Designing a nanobody against a ribonuclease P protein

The target is the ribonuclease P protein component from Candidatus Wildermuthbacteria: MLPRIHRLKKKKDFDVVFKGKKGAEEDGLVFRFVPNKLEYGRFGFVIGKNVSSRATVRNLVRRRLSALVRKHALEEKYWIDGIFVAKPGLELKKNKELEEIMIRLVKKIGLPQGAA

The starting nanobody, numbered sequentially along its chain, is: QVQLVETGGGLVQPGGSLKLSCAASGSSISLYSMGWYRQAPGKQRELVATMNNLGGTRSEDSVKGRFTISRDNAKNTVYLQMNSLKPEDTAVYYCNAEELYSEENEYWGQGTQVTVSS

All structures and binding changes here are computer predictions, not laboratory measurements.

The first mutant is S27F+R58D, and with both changes present, the binder's hold on the target is predicted to loosen greatly. In the starting design, Ser27 of CDR1 hydrogen-bonds to target Lys11, while Arg58 of CDR2 hydrogen-bonds to the backbone of target Lys49 and lies against Asn50. Neither replacement offers the same hydrogen-bond donor, but the mutant has no reliable modelled pose and the two effects cannot be separated.

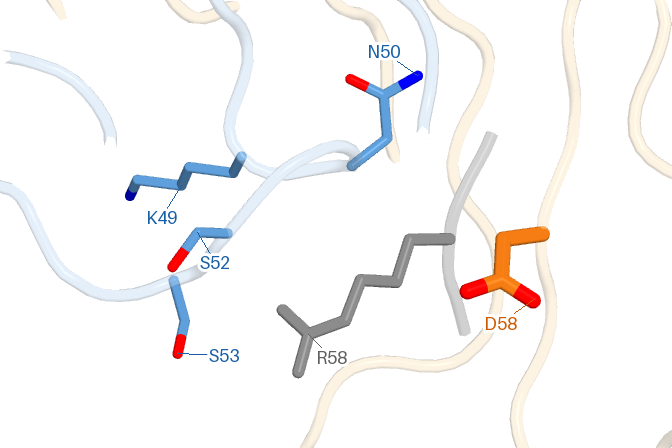
R58D near target Lys49, Asn50, Ser52 and Ser53, with the old side chain gray, the new one orange and target residues blue. Dashes in these pictures mark polar contacts in a single prediction; the text goes by what most predictions agree on, which may be fewer bonds.

Judged against the starting design, Y101W confers much improved predicted binding. Tyr101 in CDR3 rests against target Lys10, Lys11 and Phe14, and tryptophan keeps all three while reaching Lys9. Its broader ring probably suits both the phenylalanine and the long hydrocarbon stems of the lysines. Trp101 is carried forward.

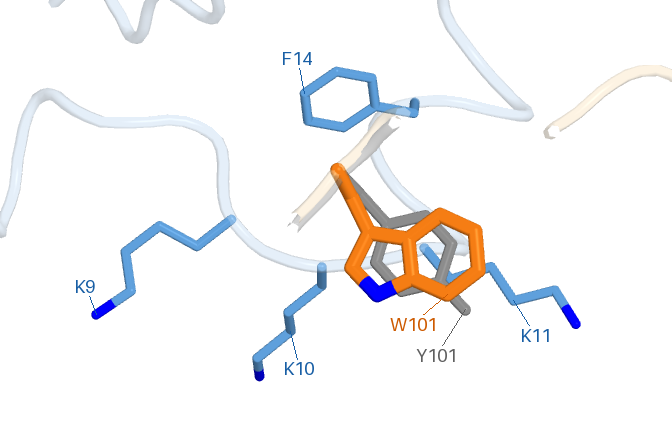
Y101W beside target Lys9, Lys10, Lys11 and Phe14.

Given N52D, the model expects binding about equal to that of the best design so far. Asn52 in CDR2 lies against target Asn50, and the similarly shaped aspartate keeps that contact and adds a hydrogen bond. The new bond may only repay the cost of drawing a charge away from water. The change is set aside.

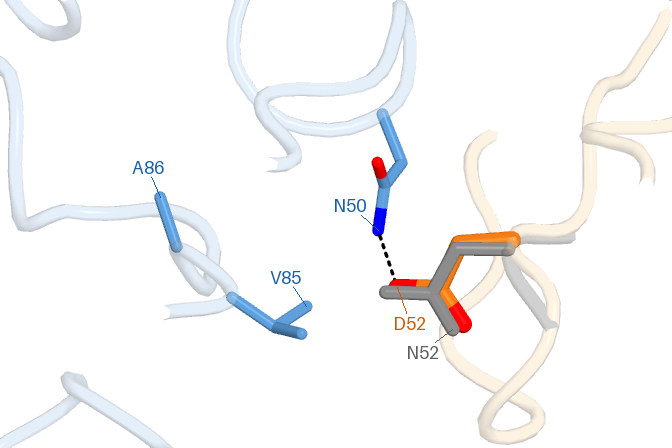
N52D with target Asn50, Val85 and Ala86.

T50S+W101A is predicted to weaken binding sharply. Thr50 in CDR2 loses a methyl group where it meets target Lys49 and Asn50, and position 101 loses the ring that covers target Lys9, Lys10, Lys11 and Phe14. No dependable pose emerges. The missing ring is a plausible cause, though neither change is tested alone.

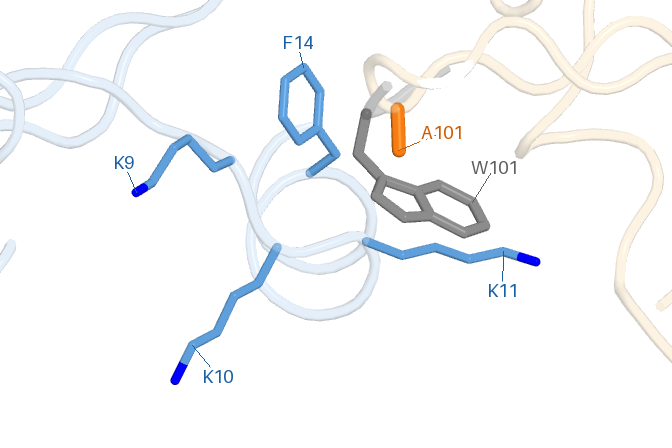
W101A facing target Lys9, Lys10, Lys11 and Phe14.

In the E106L mutant, the modelled bond with the target is weaker than in the best design so far. Glu106 in CDR3 forms a salt bridge with target Lys49, whereas leucine finds no lasting contact. A hydrocarbon side chain cannot pair with the lysine's charge, which likely accounts for the loss.

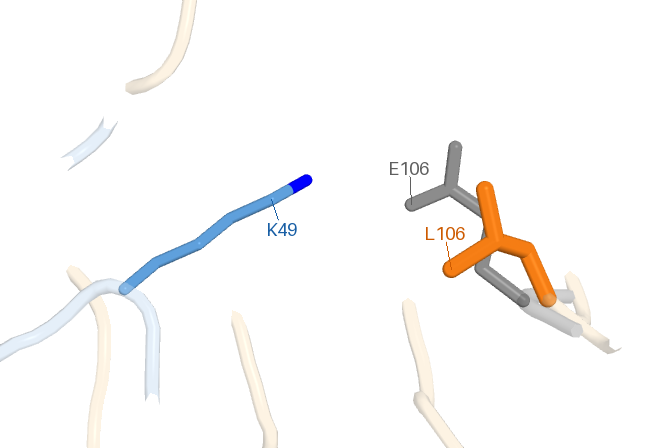
E106L near target Lys49.

With N52H+E98W, the binder's grip is expected to loosen greatly. Binder Asn52 touches target Asn50, and Glu98 in CDR3 lies against target Lys49. Both changes bring bulky rings to this loop of the target, and one removes a negative charge. Crowding is possible, but without a trustworthy pose the cause stays open.

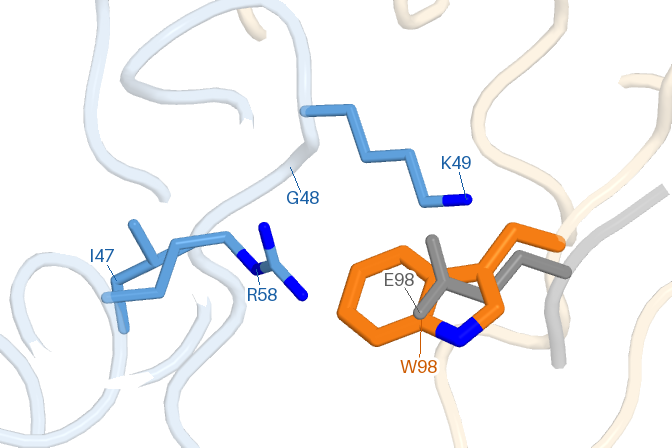
E98W among target Ile47, Gly48, Lys49 and Arg58.

Against the best design so far, S27Y confers much diminished predicted binding. The CDR1 serine hydrogen-bonds to target Lys11, while tyrosine only grazes it. Tyrosine also has a hydroxyl, but the ring probably carries it too far out to take the serine's place.

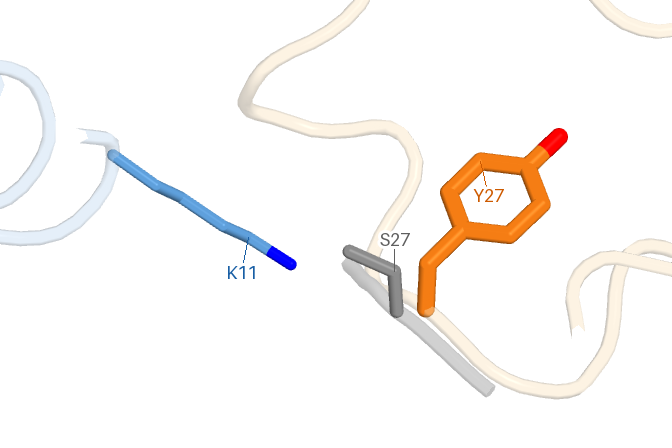
S27Y beside target Lys11.

Given T50D, the model expects far poorer binding. Binder Thr50 sits against target Lys49 and Asn50, and the aspartate mutant cannot be placed with confidence. An acid near a lysine is evidently no guarantee of a gain. This spot may need threonine's branched, uncharged shape.

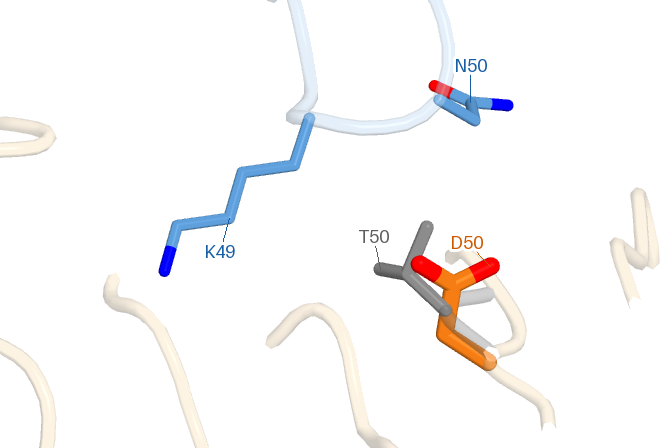
T50D with target Lys49 and Asn50.

E98K is predicted to weaken binding greatly. It reverses the charge of a CDR3 residue that lies against target Lys49, and no reliable pose results. Repulsion is a reasonable inference. Both replacements tried here remove the acid, so its negative charge may matter even without a modelled salt bridge.

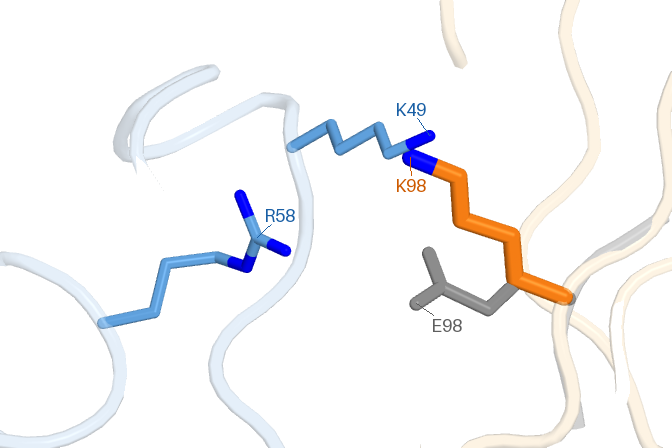
E98K laid onto the earlier design's pose, with target Lys49 and Arg58.

In the G56T+E106D mutant, the computed bond is weaker than in the best design so far. Gly56 in CDR2 only brushes target Asn50, whereas threonine rests on target Pro88. Asp106 keeps the salt bridge to target Lys49. Elsewhere, binder Arg58 shifts its hydrogen bond from the backbone of target Lys49 to that of Val51, binder Asn52 leaves target Asn50, and Trp101 leaves target Lys9. Either change could cause this rearrangement.

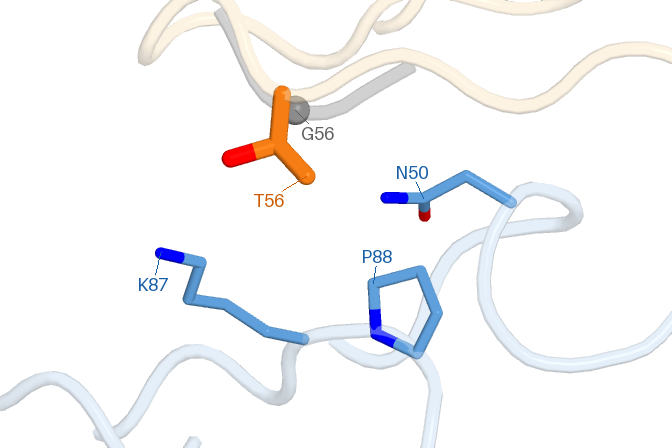
G56T near target Asn50, Lys87 and Pro88.

Provided L54I is present, the binder's hold is predicted to loosen. Leu54 in CDR2 lies on target Phe18 and Val85, while isoleucine touches Val30 and Val85 and gives up Phe18. Binder Arg58 also loses its hydrogen bond to the target's Lys49 backbone. The two side chains are equally large and similarly hydrophobic, so the position of the branch probably matters.

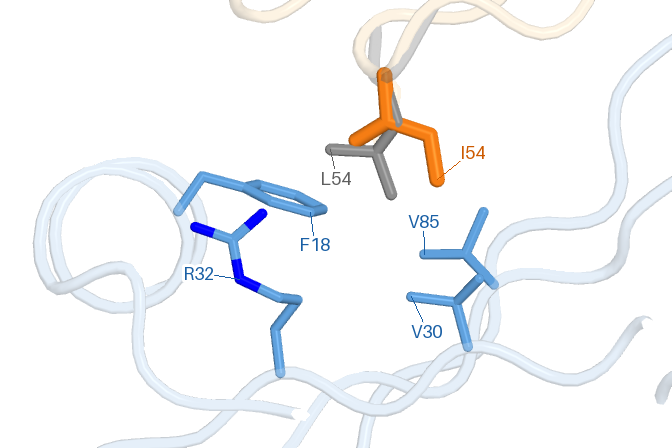
L54I among target Phe18, Val30, Arg32 and Val85.

Compared with the best design so far, N52D+G56S confers improved predicted binding. In CDR2, Asp52 hydrogen-bonds to target Asn50, which Asn52 merely touched. Ser56 also hydrogen-bonds to Asn50 and rests against target Lys87, where glycine offered almost no contact. Since N52D alone makes little difference, the gain seems to need the serine, by itself or in partnership with the aspartate. Both changes are carried forward.

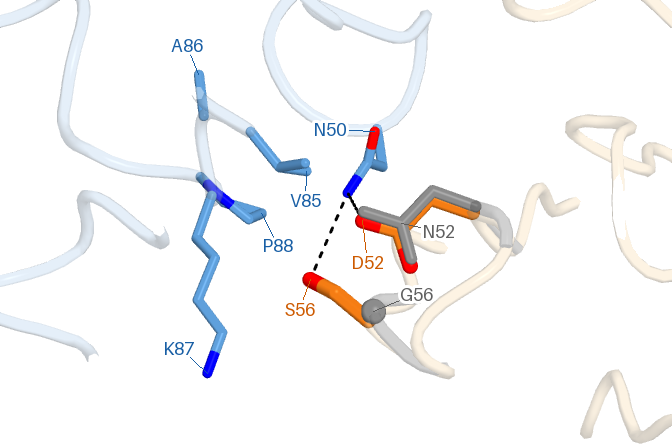
N52D+G56S with target Asn50, Val85, Ala86, Lys87 and Pro88.

Given L100I, the model expects improved binding. Both side chains at this CDR3 position sit on target Phe14, Phe18 and Val46, and binder Glu103 loses a packing contact with target Arg62. These contacts do not explain the gain, though isoleucine may fit the hydrophobic patch more snugly. Ile100 is kept.

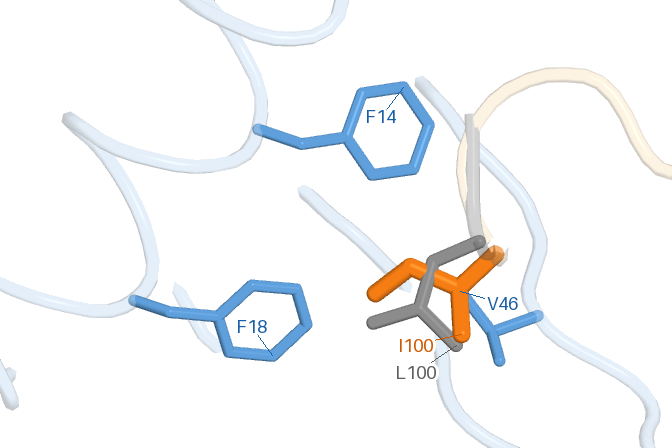
L100I against target Phe14, Phe18 and Val46.

N53Y is predicted to weaken binding sharply. Asn53 in CDR2 hardly reaches target Phe18 and Val46, while tyrosine settles onto Phe18 and Val85. However, binder Leu54 loses Phe18, Thr50 loses target Asn50, and the Ser56 backbone loses its hydrogen bond to Asn50. The ring appears to win its contacts by displacing its neighbours.

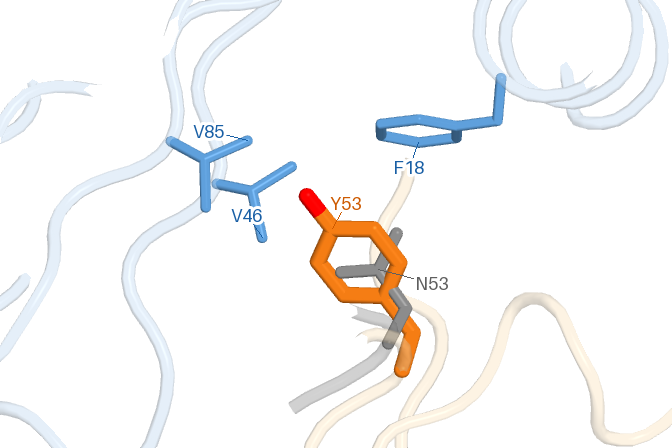
N53Y near target Phe18, Val46 and Val85.

In the D52Q+W101E mutant, the predicted bond is far weaker than in the best design so far. Gln52 keeps the hydrogen bond to target Asn50, adds one to the Ala86 backbone and touches Val46 and Val85. Glu101 still meets target Lys11 and Phe14 and trades Lys10 for Lys9, and both it and binder Glu99 form salt bridges with Lys11. Meanwhile, binder Ser27 loses its bond to Lys11, Leu54 leaves target Val30, and the Ser56 backbone lets go of Asn50. The new polar contacts apparently cannot offset these losses and the missing ring, though neither change is isolated.

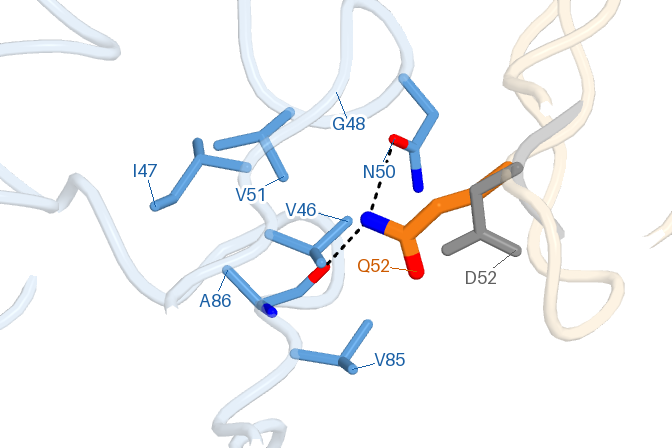
D52Q among target Val46, Ile47, Gly48, Asn50, Val51, Val85 and Ala86.

With D52L, the binder's hold is expected to loosen greatly. Leucine abandons the aspartate's hydrogen bond and contact with target Asn50, lying on Val46 and Val85 instead. Binder Arg58 gains a bond to the target's Val51 backbone, but Leu54 loses target Val30 and the Ser56 backbone loses Asn50. The glutamine mutant shows the same two losses, suggesting that a short polar residue here helps keep CDR2 in place.

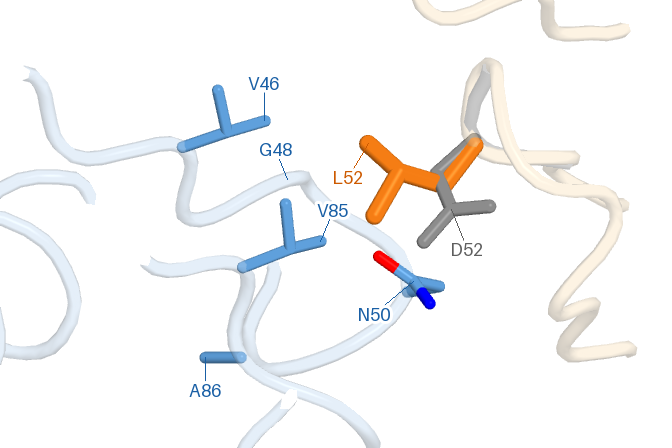
D52L with target Val46, Gly48, Asn50, Val85 and Ala86.

The best design overall carries N52D+G56S+L100I+Y101W, has a confidently modelled interface and is predicted to bind far better than the start: QVQLVETGGGLVQPGGSLKLSCAASGSSISLYSMGWYRQAPGKQRELVATMDNLGSTRSEDSVKGRFTISRDNAKNTVYLQMNSLKPEDTAVYYCNAEEIWSEENEYWGQGTQVTVSS

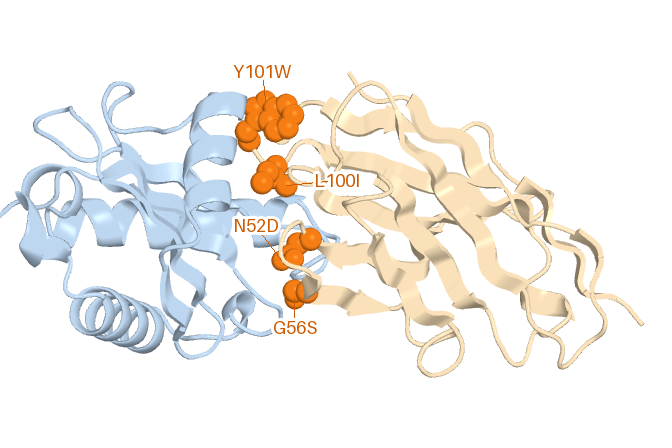
The whole final complex, with the target pale blue, the binder pale orange and the side chains that differ from the start as orange spheres.

The predictions favor a binder that covers the target's hydrophobic surface with well-fitted side chains. They prefer a broad aromatic, tryptophan, at binder position 101 against target Lys10, Lys11 and Phe14, isoleucine at 100 on Phe14, Phe18 and Val46, and leucine at 54 on Phe18, Val30 and Val85. Binder Leu31 adds contact with target Lys11 and Asp15.

Around the target's Lys49 and Asn50 loop, they favor polar partners. Binder Asp52 and Ser56 hydrogen-bond to Asn50, Thr50 rests against both residues, Arg58 holds the Lys49 backbone, and Glu98 and Glu106 supply negative charge near Lys49. Ser27 suits target Lys11. Binder Tyr37 bonds to Lys49 and Glu103 pairs with target Arg62, though neither is varied.

The predictions disfavor large rings at binder positions 27 and 53, aspartate at 50, leucine at 52, isoleucine at 54, lysine at 98 and leucine at 106. On this lysine-rich target, an added acid or an extra contact is not enough for a predicted gain, especially when it disturbs the hydrogen bonds around Lys49 and Asn50.